User: The target is a YopX protein domain-containing protein from Fusobacterium.

Target sequence: MSFEVITVGIFKGSSYVITHIDDGRYNWYCGYVEVPKNHIYFEQHYDDINDIECHGGLTYSGYRFRDGAYYIGFDTNHFDSEPCNNVVFVENECLNIIDQLIKLNN

Starting antibody Fv, numbered sequentially along each chain: VH: EVQLVQSGAEVKKPGESLKISCKGSGYRFDVSFLAWVRQMPGKGLEWMGMIDMYTSGTRYSPSFQGQVTISADKSITTAYLQWSSLKASDTAMYYCARFKSSGRYVLGYWGQGTLVTVSS VL: DIVMTQTPLSSPVTLGQPASISCRSSQSLVDSDGDNRLSWLQQRPGQPPRLLIYKASRRFSGVPDRFSGSGAGTDFTLKISRVEAEDVGVYYCMQTKEFPHTFGGGTKVEIK

Backbone model:
């Protein structure tokens, strides 16, 4: 299994990271979105987050990529992923998650 | 709030077609997955299949493959379950259910059900 | 298909007493991420099912803490610590590790 960071970006002050996974037979992407320290979902497990929507659902929460940075994430390794298994779709979902986080932080 | 509102009860005769609906609100419908579940009178729950509302891609239980059609119209945030020719054995309660927004394949939200009665 | 077997079929209980429902799967429900893909649903008389527990032991939002889930692999348990009148209904386990997703046969909880 191989793992590669392929995109790092910032949108509206929040970072996002896209990774690519290849296990020799199948490959997929993961999208990670930083949760700001002042957000209600900072340090919350993704199972306890019920109002952030993305294709296939949230599947990751934790500190990653840099010290003190907390992320939530999703992947394209699920039912009916093929049309969405590309960096453009995943990047757009990351931006959508950031927008949803911002809307909730008010 | 997440809501799934199903179409009303149906009384049909064998051989008739039927399309029942499940309208979602209070969430990002166009990225959700939605399942259909059958409950025959006095019986347990049976998973029929599911649909990706974004792509309209479907997966059926082998028991229901070719027996029903699952489809969606995301412009009106609605999923459908459809028969081309009803049988008396299709008499049942039919539920739509949506997976929760986090985790994998957890049916967190359920419609009220649509009772379909098929009598000869 | 993964077969889900529930016991008992019926569980009459005195109000305020505990109830325990067992679910056994024909294959391990542990997924590649280490999570058990097992949910518990409640269906009150005349109502749709509702989610109680997922990942074998995580309580869904709004579910009272008298409901708890335990187990791993192939053997799972739902417990109600103090049965209340509104807990009457049929309880189903459901696996989502493999397609098709499958349910247990149900356990009826009733007040005796």
């Amino acid at each position: 299994m191989s793992f590669e960071v392929i995109t790092v970006g910032i949108f509206k002050g929040s970072s996002y990271v896209i990774t690519h996974i290849d296990d020799g037979r199948y490959n997929w992407y993961c999208g990670y979105v930083e949760v700001p320290k002042n957000h209600i979902y900072f340090e919350q497990h993704y199972d306890d987050i019920n109002d952030i929507e993305c294709h296939g659902g949230l599947t990751y929460s934790g500190y990653r990529f840099r010290d003190g940075a907390y992320y939530i994430g999703f992947d394209t390794n699920h039912f009916d992923s093929e049309p969405c298994n590309n960096v453009v779709f995943v990047e757009n979902e990351c931006l959508n998650i950031i927008d949803q986080l911002i809307k909730l932080n008010n | 709030e997440v809501q799934l509102v199903q179409s009303g009860a149906e009384v049909k005769k064998p051989g008739e077609s039927l399309k029942i609906s499940c309208k979602g609100s209070g969430y990002r419908f166009d990225v959700s997955f939605l399942a259909w579940v059958r409950q025959m009178p006095g019986k347990g729950l049976e998973w029929m299949g599911m649909i990706d509302m974004y792509t309209s891609g479907t997966r059926y239980s082998p028991s229901f493959q070719g027996q029903v059609t699952i489809s969606a119209d995301k412009s009106i945030t609605t999923a459908y379950l459809q028969w081309s020719s009803l049988k008396a054995s299709d008499t049942a309660m039919y539920y739509c259910a949506r997976f929760k927004s986090s985790g994998r394949y957890v049916l967190g939200y359920w419609g009220q059900g649509t009772l379909v009665t098929v009598s000869s | 298909d993964i077969v889900m077997t529930q016991t008992p079929l019926s569980s009459p209980v005195t109000l305020g007493q505990p109830a325990s429902i067992s679910c056994r799967s024909s294959q391990s429900l542990v997924d590649s991420d280490g999570d058990n893909r097992l949910s518990w649903l409640q269906q009150r008389p005349g109502q749709p099912p509702r989610l109680l527990i997922y990942k074998a032991s995580r309580r869904f939002s709004g579910v009272p803490d008298r409901f708890s889930g335990s187990g791993a692999g192939t053997d799972f348990t739902l417990k109600i610590s103090r049965v209340e009148a509104e807990d009457v209904g049929v309880y189903y386990c459901m696996q989502t590790k493999e397609f098709p997703h499958t349910f247990g046969g149900g356990t009826k909880v009733e007040i005796k």

All structures and binding effects here are computed, not measured.

Would heavy-chain D52->H/R98->Y make the binder better?

Expert: Probably not; it is predicted to be far worse. Heavy-chain D52 in CDR-H2 hydrogen-bonds to target H55, and heavy-chain R98 in CDR-H3 forms a salt bridge with target E53. The mutant cannot be placed reliably on the target, so its contacts are unknown, and this step alone cannot separate the two mutations.

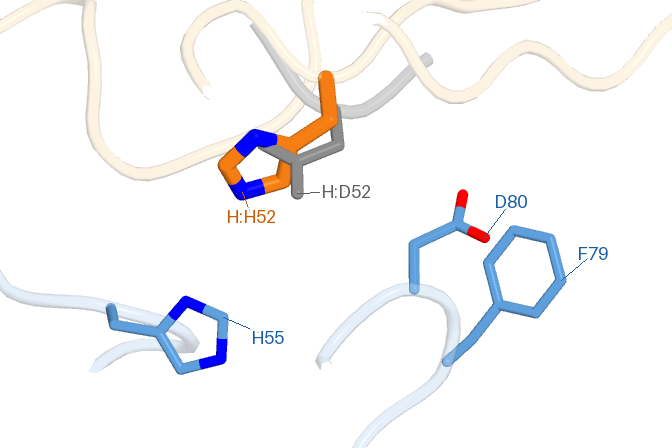
Heavy-chain D52->H, with the old side chain gray, the new one orange, and target H55, F79 and D80 blue. These views use one predicted model apiece and draw its polar contacts as dashes; the text counts only contacts that most of the models share.

User: Does heavy-chain S101->M weaken or strengthen binding to the target?

Expert: It weakens predicted binding. This CDR-H3 serine hydrogen-bonds to the backbone of target N50, I52 and L58. Methionine keeps only the packing against target E53, and neighboring heavy-chain S102 loses its bond to target I49. A small hydroxyl probably fits against this stretch of backbone better than a long nonpolar side chain.

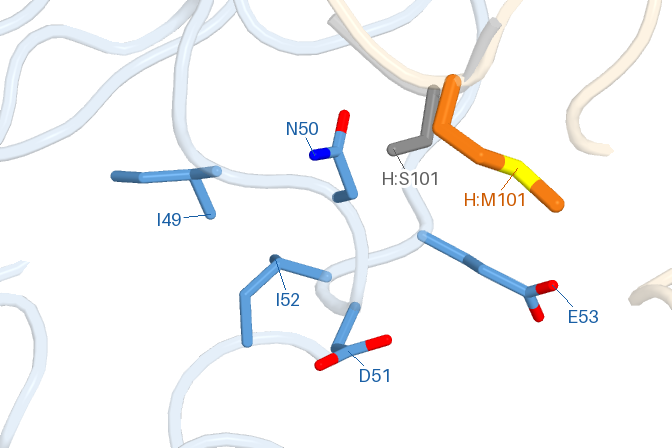
Heavy-chain S101->M beside target N50, I52 and E53.

User: Can you tell me whether heavy-chain S102->T improves or worsens binding?

Expert: It worsens it in the prediction. Serine hydrogen-bonds to the backbone of target Y46 and I49, whereas threonine only rests against target Y46 and L58. Heavy-chain S101 and light-chain Y54 also lose bonds to the target backbone. Threonine retains a hydroxyl, so its extra methyl may be upsetting the loop's fit.

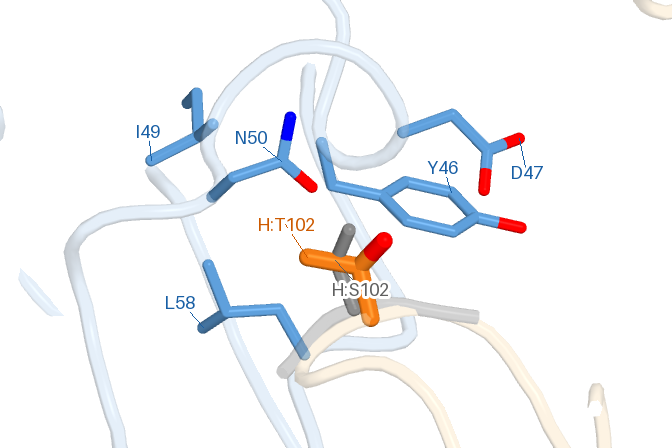
Heavy-chain S102->T beside target Y46, I49 and L58.

User: I was wondering whether heavy-chain R98->W/S102->I makes this a weaker binder.

Expert: Yes, a far weaker one is predicted. Tryptophan lacks the charge that pairs with target E53, and isoleucine has no hydroxyl to offer the backbone of target Y46 and I49. Either loss could matter, but no dependable bound structure emerges to show how.

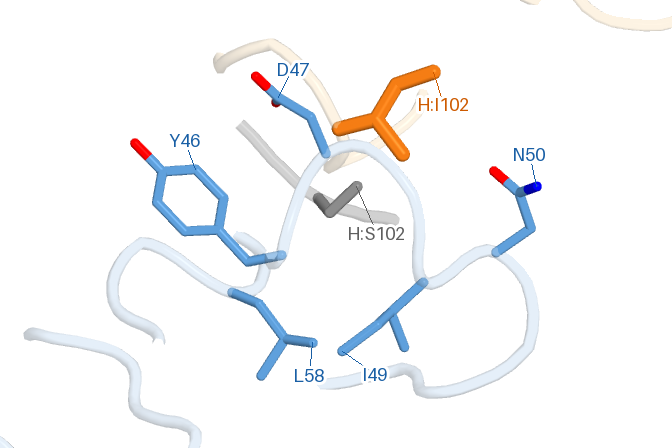
Heavy-chain S102->I beside target Y46, I49 and L58.

User: Would heavy-chain D52->H alone be considered an affinity-maturing mutation?

Expert: No, it erodes predicted affinity. Aspartate bonds to target H55 and lies against target F79 and D80, while histidine only grazes them. Heavy-chain F33 also loses contact with target H55 and G56. Removing a negative charge near target D80 apparently does not compensate. The drop is smaller than with heavy-chain D52->H/R98->Y, suggesting that R98->Y adds harm there.

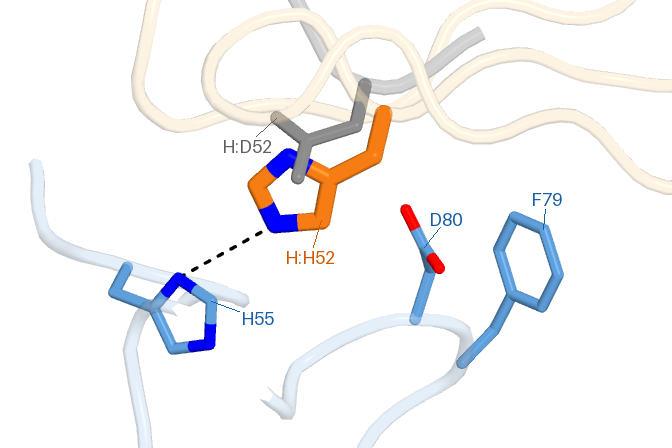
Heavy-chain D52->H beside target H55, F79 and D80.

User: Would heavy-chain G57->N make the binder better?

Expert: Probably not; predicted binding looks unchanged. This CDR-H2 glycine hardly reaches the target, while asparagine touches and hydrogen-bonds to target D80. The new bond may only repay the cost of taking polar groups out of water. The starting design remains the baseline.

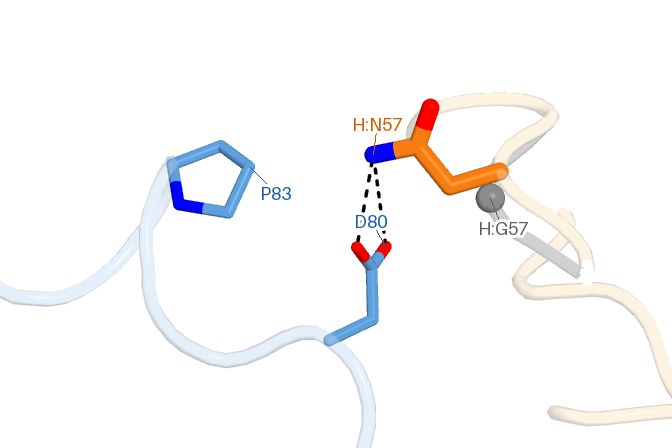
Heavy-chain G57->N beside target D80 and P83.

User: Does heavy-chain R28->L/V31->H weaken or strengthen binding?

Expert: It strengthens predicted binding, and both CDR-H1 mutations enter the baseline. Leucine still lies against target E53 and N96, but gives up arginine's salt bridge to target E93 and its bond to the E53 backbone. Histidine trades valine's packing along target E53, C54 and H55 for a hydrogen bond to target E93, so that acid keeps a partner. Heavy-chain K100 also gains a bond to target N50. Neither mutation can be credited alone.

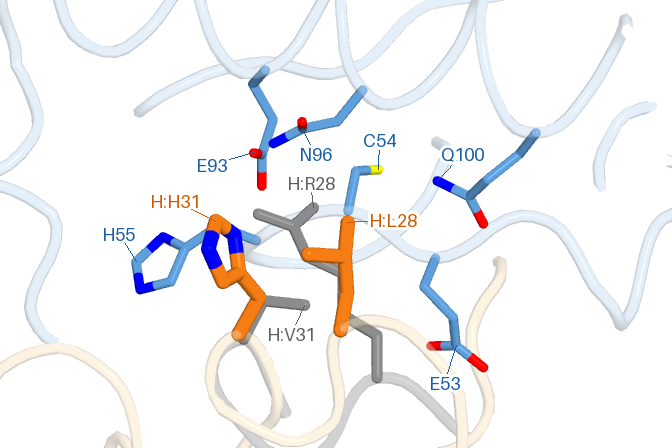
Heavy-chain R28->L/V31->H beside target E53, C54, H55, E93 and N96.

User: Can you tell me whether heavy-chain R98->K improves or worsens binding?

Expert: It improves modelled binding and joins the baseline. Lysine preserves the salt bridge to target E53. Elsewhere, heavy-chain Y54 picks up contact with target H55, while heavy-chain Y27 and L28 lose contact with target Q100 and N96, respectively. The more compact charged group may fit better, though the contacts do not clearly explain the gain.

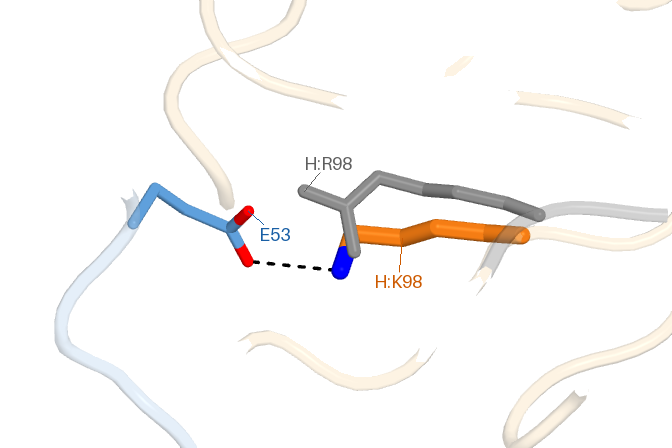
Heavy-chain R98->K beside target E53.

User: Might heavy-chain T55->V/K98->H make this a weaker binder?

Expert: Yes, it is expected to be far weaker. Valine resembles the CDR-H2 threonine in shape but lacks a hydroxyl to bond with target D80. Histidine, shorter than lysine and mostly neutral, is a poor salt-bridge partner for target E53. These are chemical inferences, because the mutant's position on the target is uncertain.

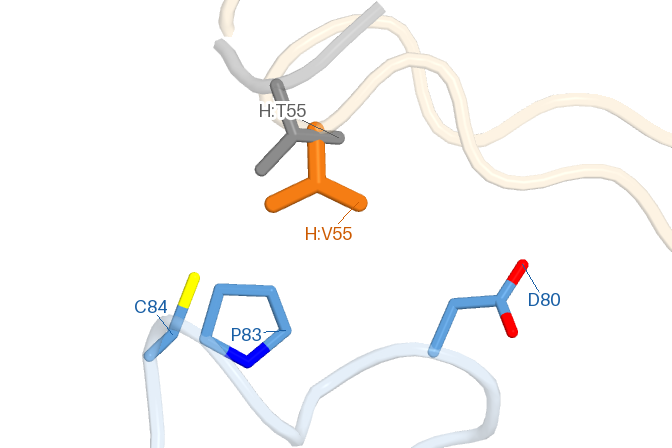
Heavy-chain T55->V beside target D80, P83 and C84.

User: Would heavy-chain G103->S count as affinity-maturing?

Expert: No, it sharply erodes predicted affinity. This CDR-H3 glycine bonds backbone to backbone with target L58, whereas serine makes no lasting target contact. Heavy-chain S101 loses its bond to target I52, and light-chain D35 ends up near the like-charged target D47. Adding a side chain may disturb how the loop sits.

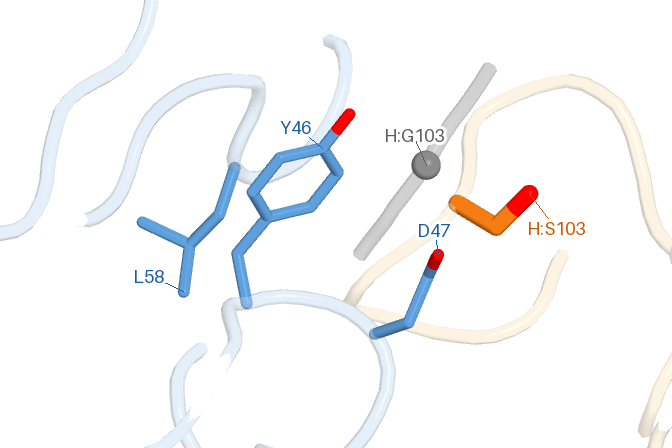
Heavy-chain G103->S beside target Y46, D47 and L58.

User: Would heavy-chain G103->A make the binder better?

Expert: Probably not; the prediction is worse. Alanine keeps the backbone bond to target L58, so the contacts do not explain the decline. Even a methyl may crowd the site or strain a backbone shape that glycine adopts easily.

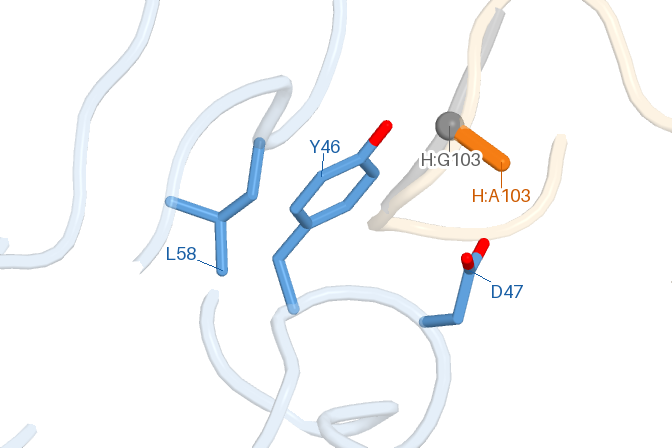
Heavy-chain G103->A beside target Y46, D47 and L58.

User: Does heavy-chain G103->V weaken or strengthen binding?

Expert: It greatly weakens computed binding. Valine keeps the bond to target L58 and adds packing against target Y46 and D47. However, light-chain Y54 loses its packing with target D47, and light-chain K55 its bond to target Y46. Together with serine and alanine, this suggests that the position needs glycine's small size or flexibility.

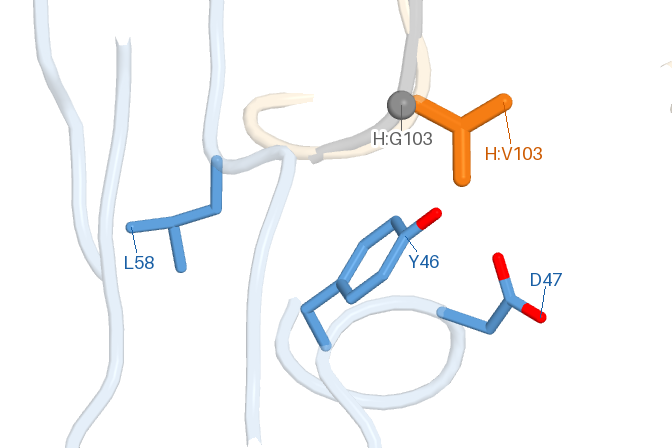
Heavy-chain G103->V beside target Y46, D47 and L58.

User: Can you tell me whether heavy-chain S101->M/light-chain R58->Q improves or worsens binding?

Expert: It worsens predicted binding by a large margin. Methionine lies along target D51, I52 and E53 and keeps the backbone bond to target L58, but loses serine's bonds to target N50 and I52. In CDR-L2, glutamine gives up arginine's salt bridge to target D47 and finds no stable replacement. The methionine is unfavorable alone in an earlier step. The lost charge plausibly adds to that, although the baselines differ.

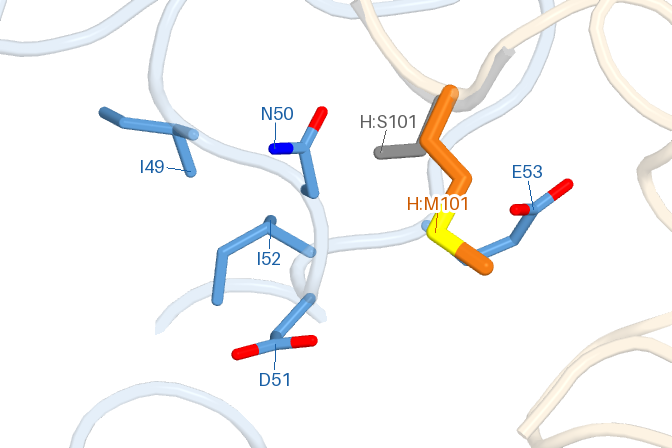
Heavy-chain S101->M beside target N50, D51, I52 and E53.

User: I was wondering whether heavy-chain L28->R/S56->G makes this a weaker binder.

Expert: Not weaker, just about equivalent in the prediction, so the baseline keeps heavy-chain L28 and S56. Leucine touches target E53 and Q100, while arginine touches target E53 and N96 and restores the salt bridge to target E93. Neither residue at heavy-chain position 56 engages the target consistently. This hints that heavy-chain V31->H matters more than R28->L in their shared gain, without isolating it.

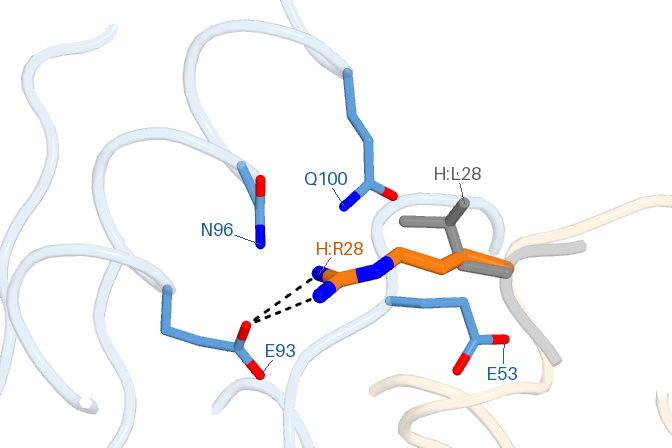
Heavy-chain L28->R beside target E53, E93, N96 and Q100.

User: Would heavy-chain Y54->E be considered affinity-maturing?

Expert: No, it lowers predicted affinity. The CDR-H2 tyrosine covers target H55, C84 and F89. Glutamate keeps only the F89 contact and brings a negative charge near target E93, while heavy-chain F33 and D52 lose their hold on target H55. This patch seems to suit an aromatic ring better than an acid.

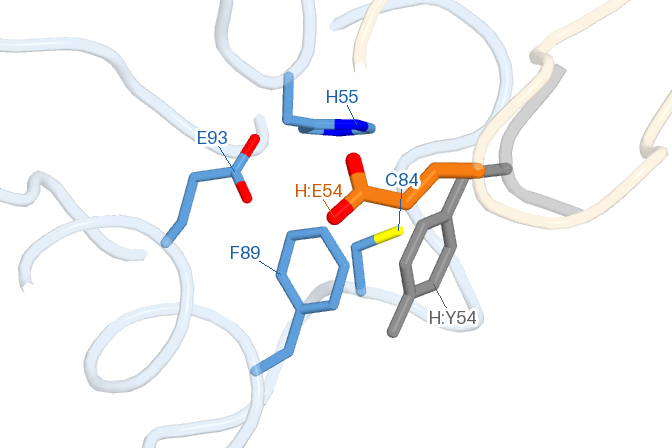
Heavy-chain Y54->E beside target H55, C84, F89 and E93.

User: Would heavy-chain F33->Y make the binder better?

Expert: Probably not; modelled binding looks worse. The CDR-H1 phenylalanine sits against target H55, G56 and F79. Tyrosine adds a hydrogen bond to the target F79 backbone but loses contact with target H55, as do heavy-chain D52 and Y54. Accommodating the hydroxyl appears to cost more around that histidine than the new bond returns.

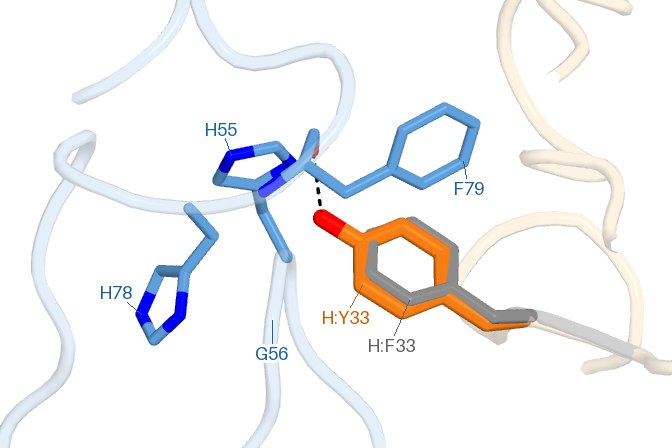
Heavy-chain F33->Y beside target H55, G56, H78 and F79.

User: Which design is best overall?

Expert: The baseline carrying heavy-chain R28->L/V31->H/R98->K. It is predicted to bind far better than the start, with a confidently modelled interface.

Its sequence: VH: EVQLVQSGAEVKKPGESLKISCKGSGYLFDHSFLAWVRQMPGKGLEWMGMIDMYTSGTRYSPSFQGQVTISADKSITTAYLQWSSLKASDTAMYYCAKFKSSGRYVLGYWGQGTLVTVSS VL: DIVMTQTPLSSPVTLGQPASISCRSSQSLVDSDGDNRLSWLQQRPGQPPRLLIYKASRRFSGVPDRFSGSGAGTDFTLKISRVEAEDVGVYYCMQTKEFPHTFGGGTKVEIK

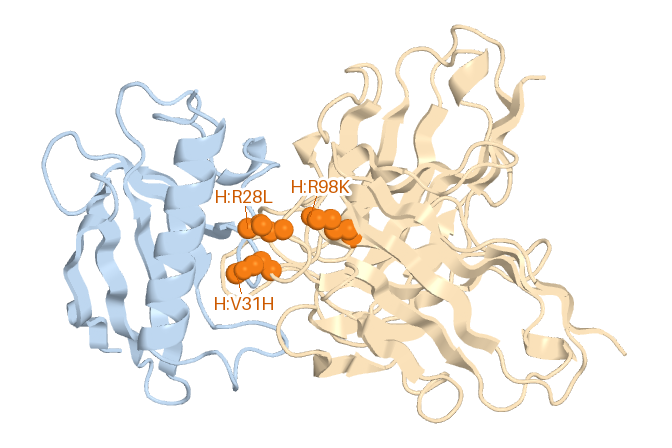
The whole complex, with the target pale blue, the binder pale orange, and heavy-chain R28->L/V31->H/R98->K as orange spheres.

User: What does this target want from a binder?

Expert: The predictions favor small CDR-H3 residues that bond to the target's backbone. Heavy-chain S101, S102 and G103 together reach target Y46, I49, N50, I52 and L58, and every larger replacement tried there fares worse.

They also favor positive charges facing the target's acids. Heavy-chain position 98 pairs with target E53, with lysine preferred to arginine. Light-chain K55 and R58 meet target D47, and heavy-chain R104 meets target D75, though none of these is tested alone. Heavy-chain H31 offers polar contacts to target E93 and N96, while heavy-chain position 28 seems to accept leucine or arginine.

Around target H55, F79 and F89, the preferred heavy-chain arrangement is aromatic F33 and Y54 with hydrogen-bonding D52.

The predictions argue against enlarging the small CDR-H3 residues, removing the charge opposite target E53, or disturbing the contacts around target H55, even in exchange for a new hydrogen bond.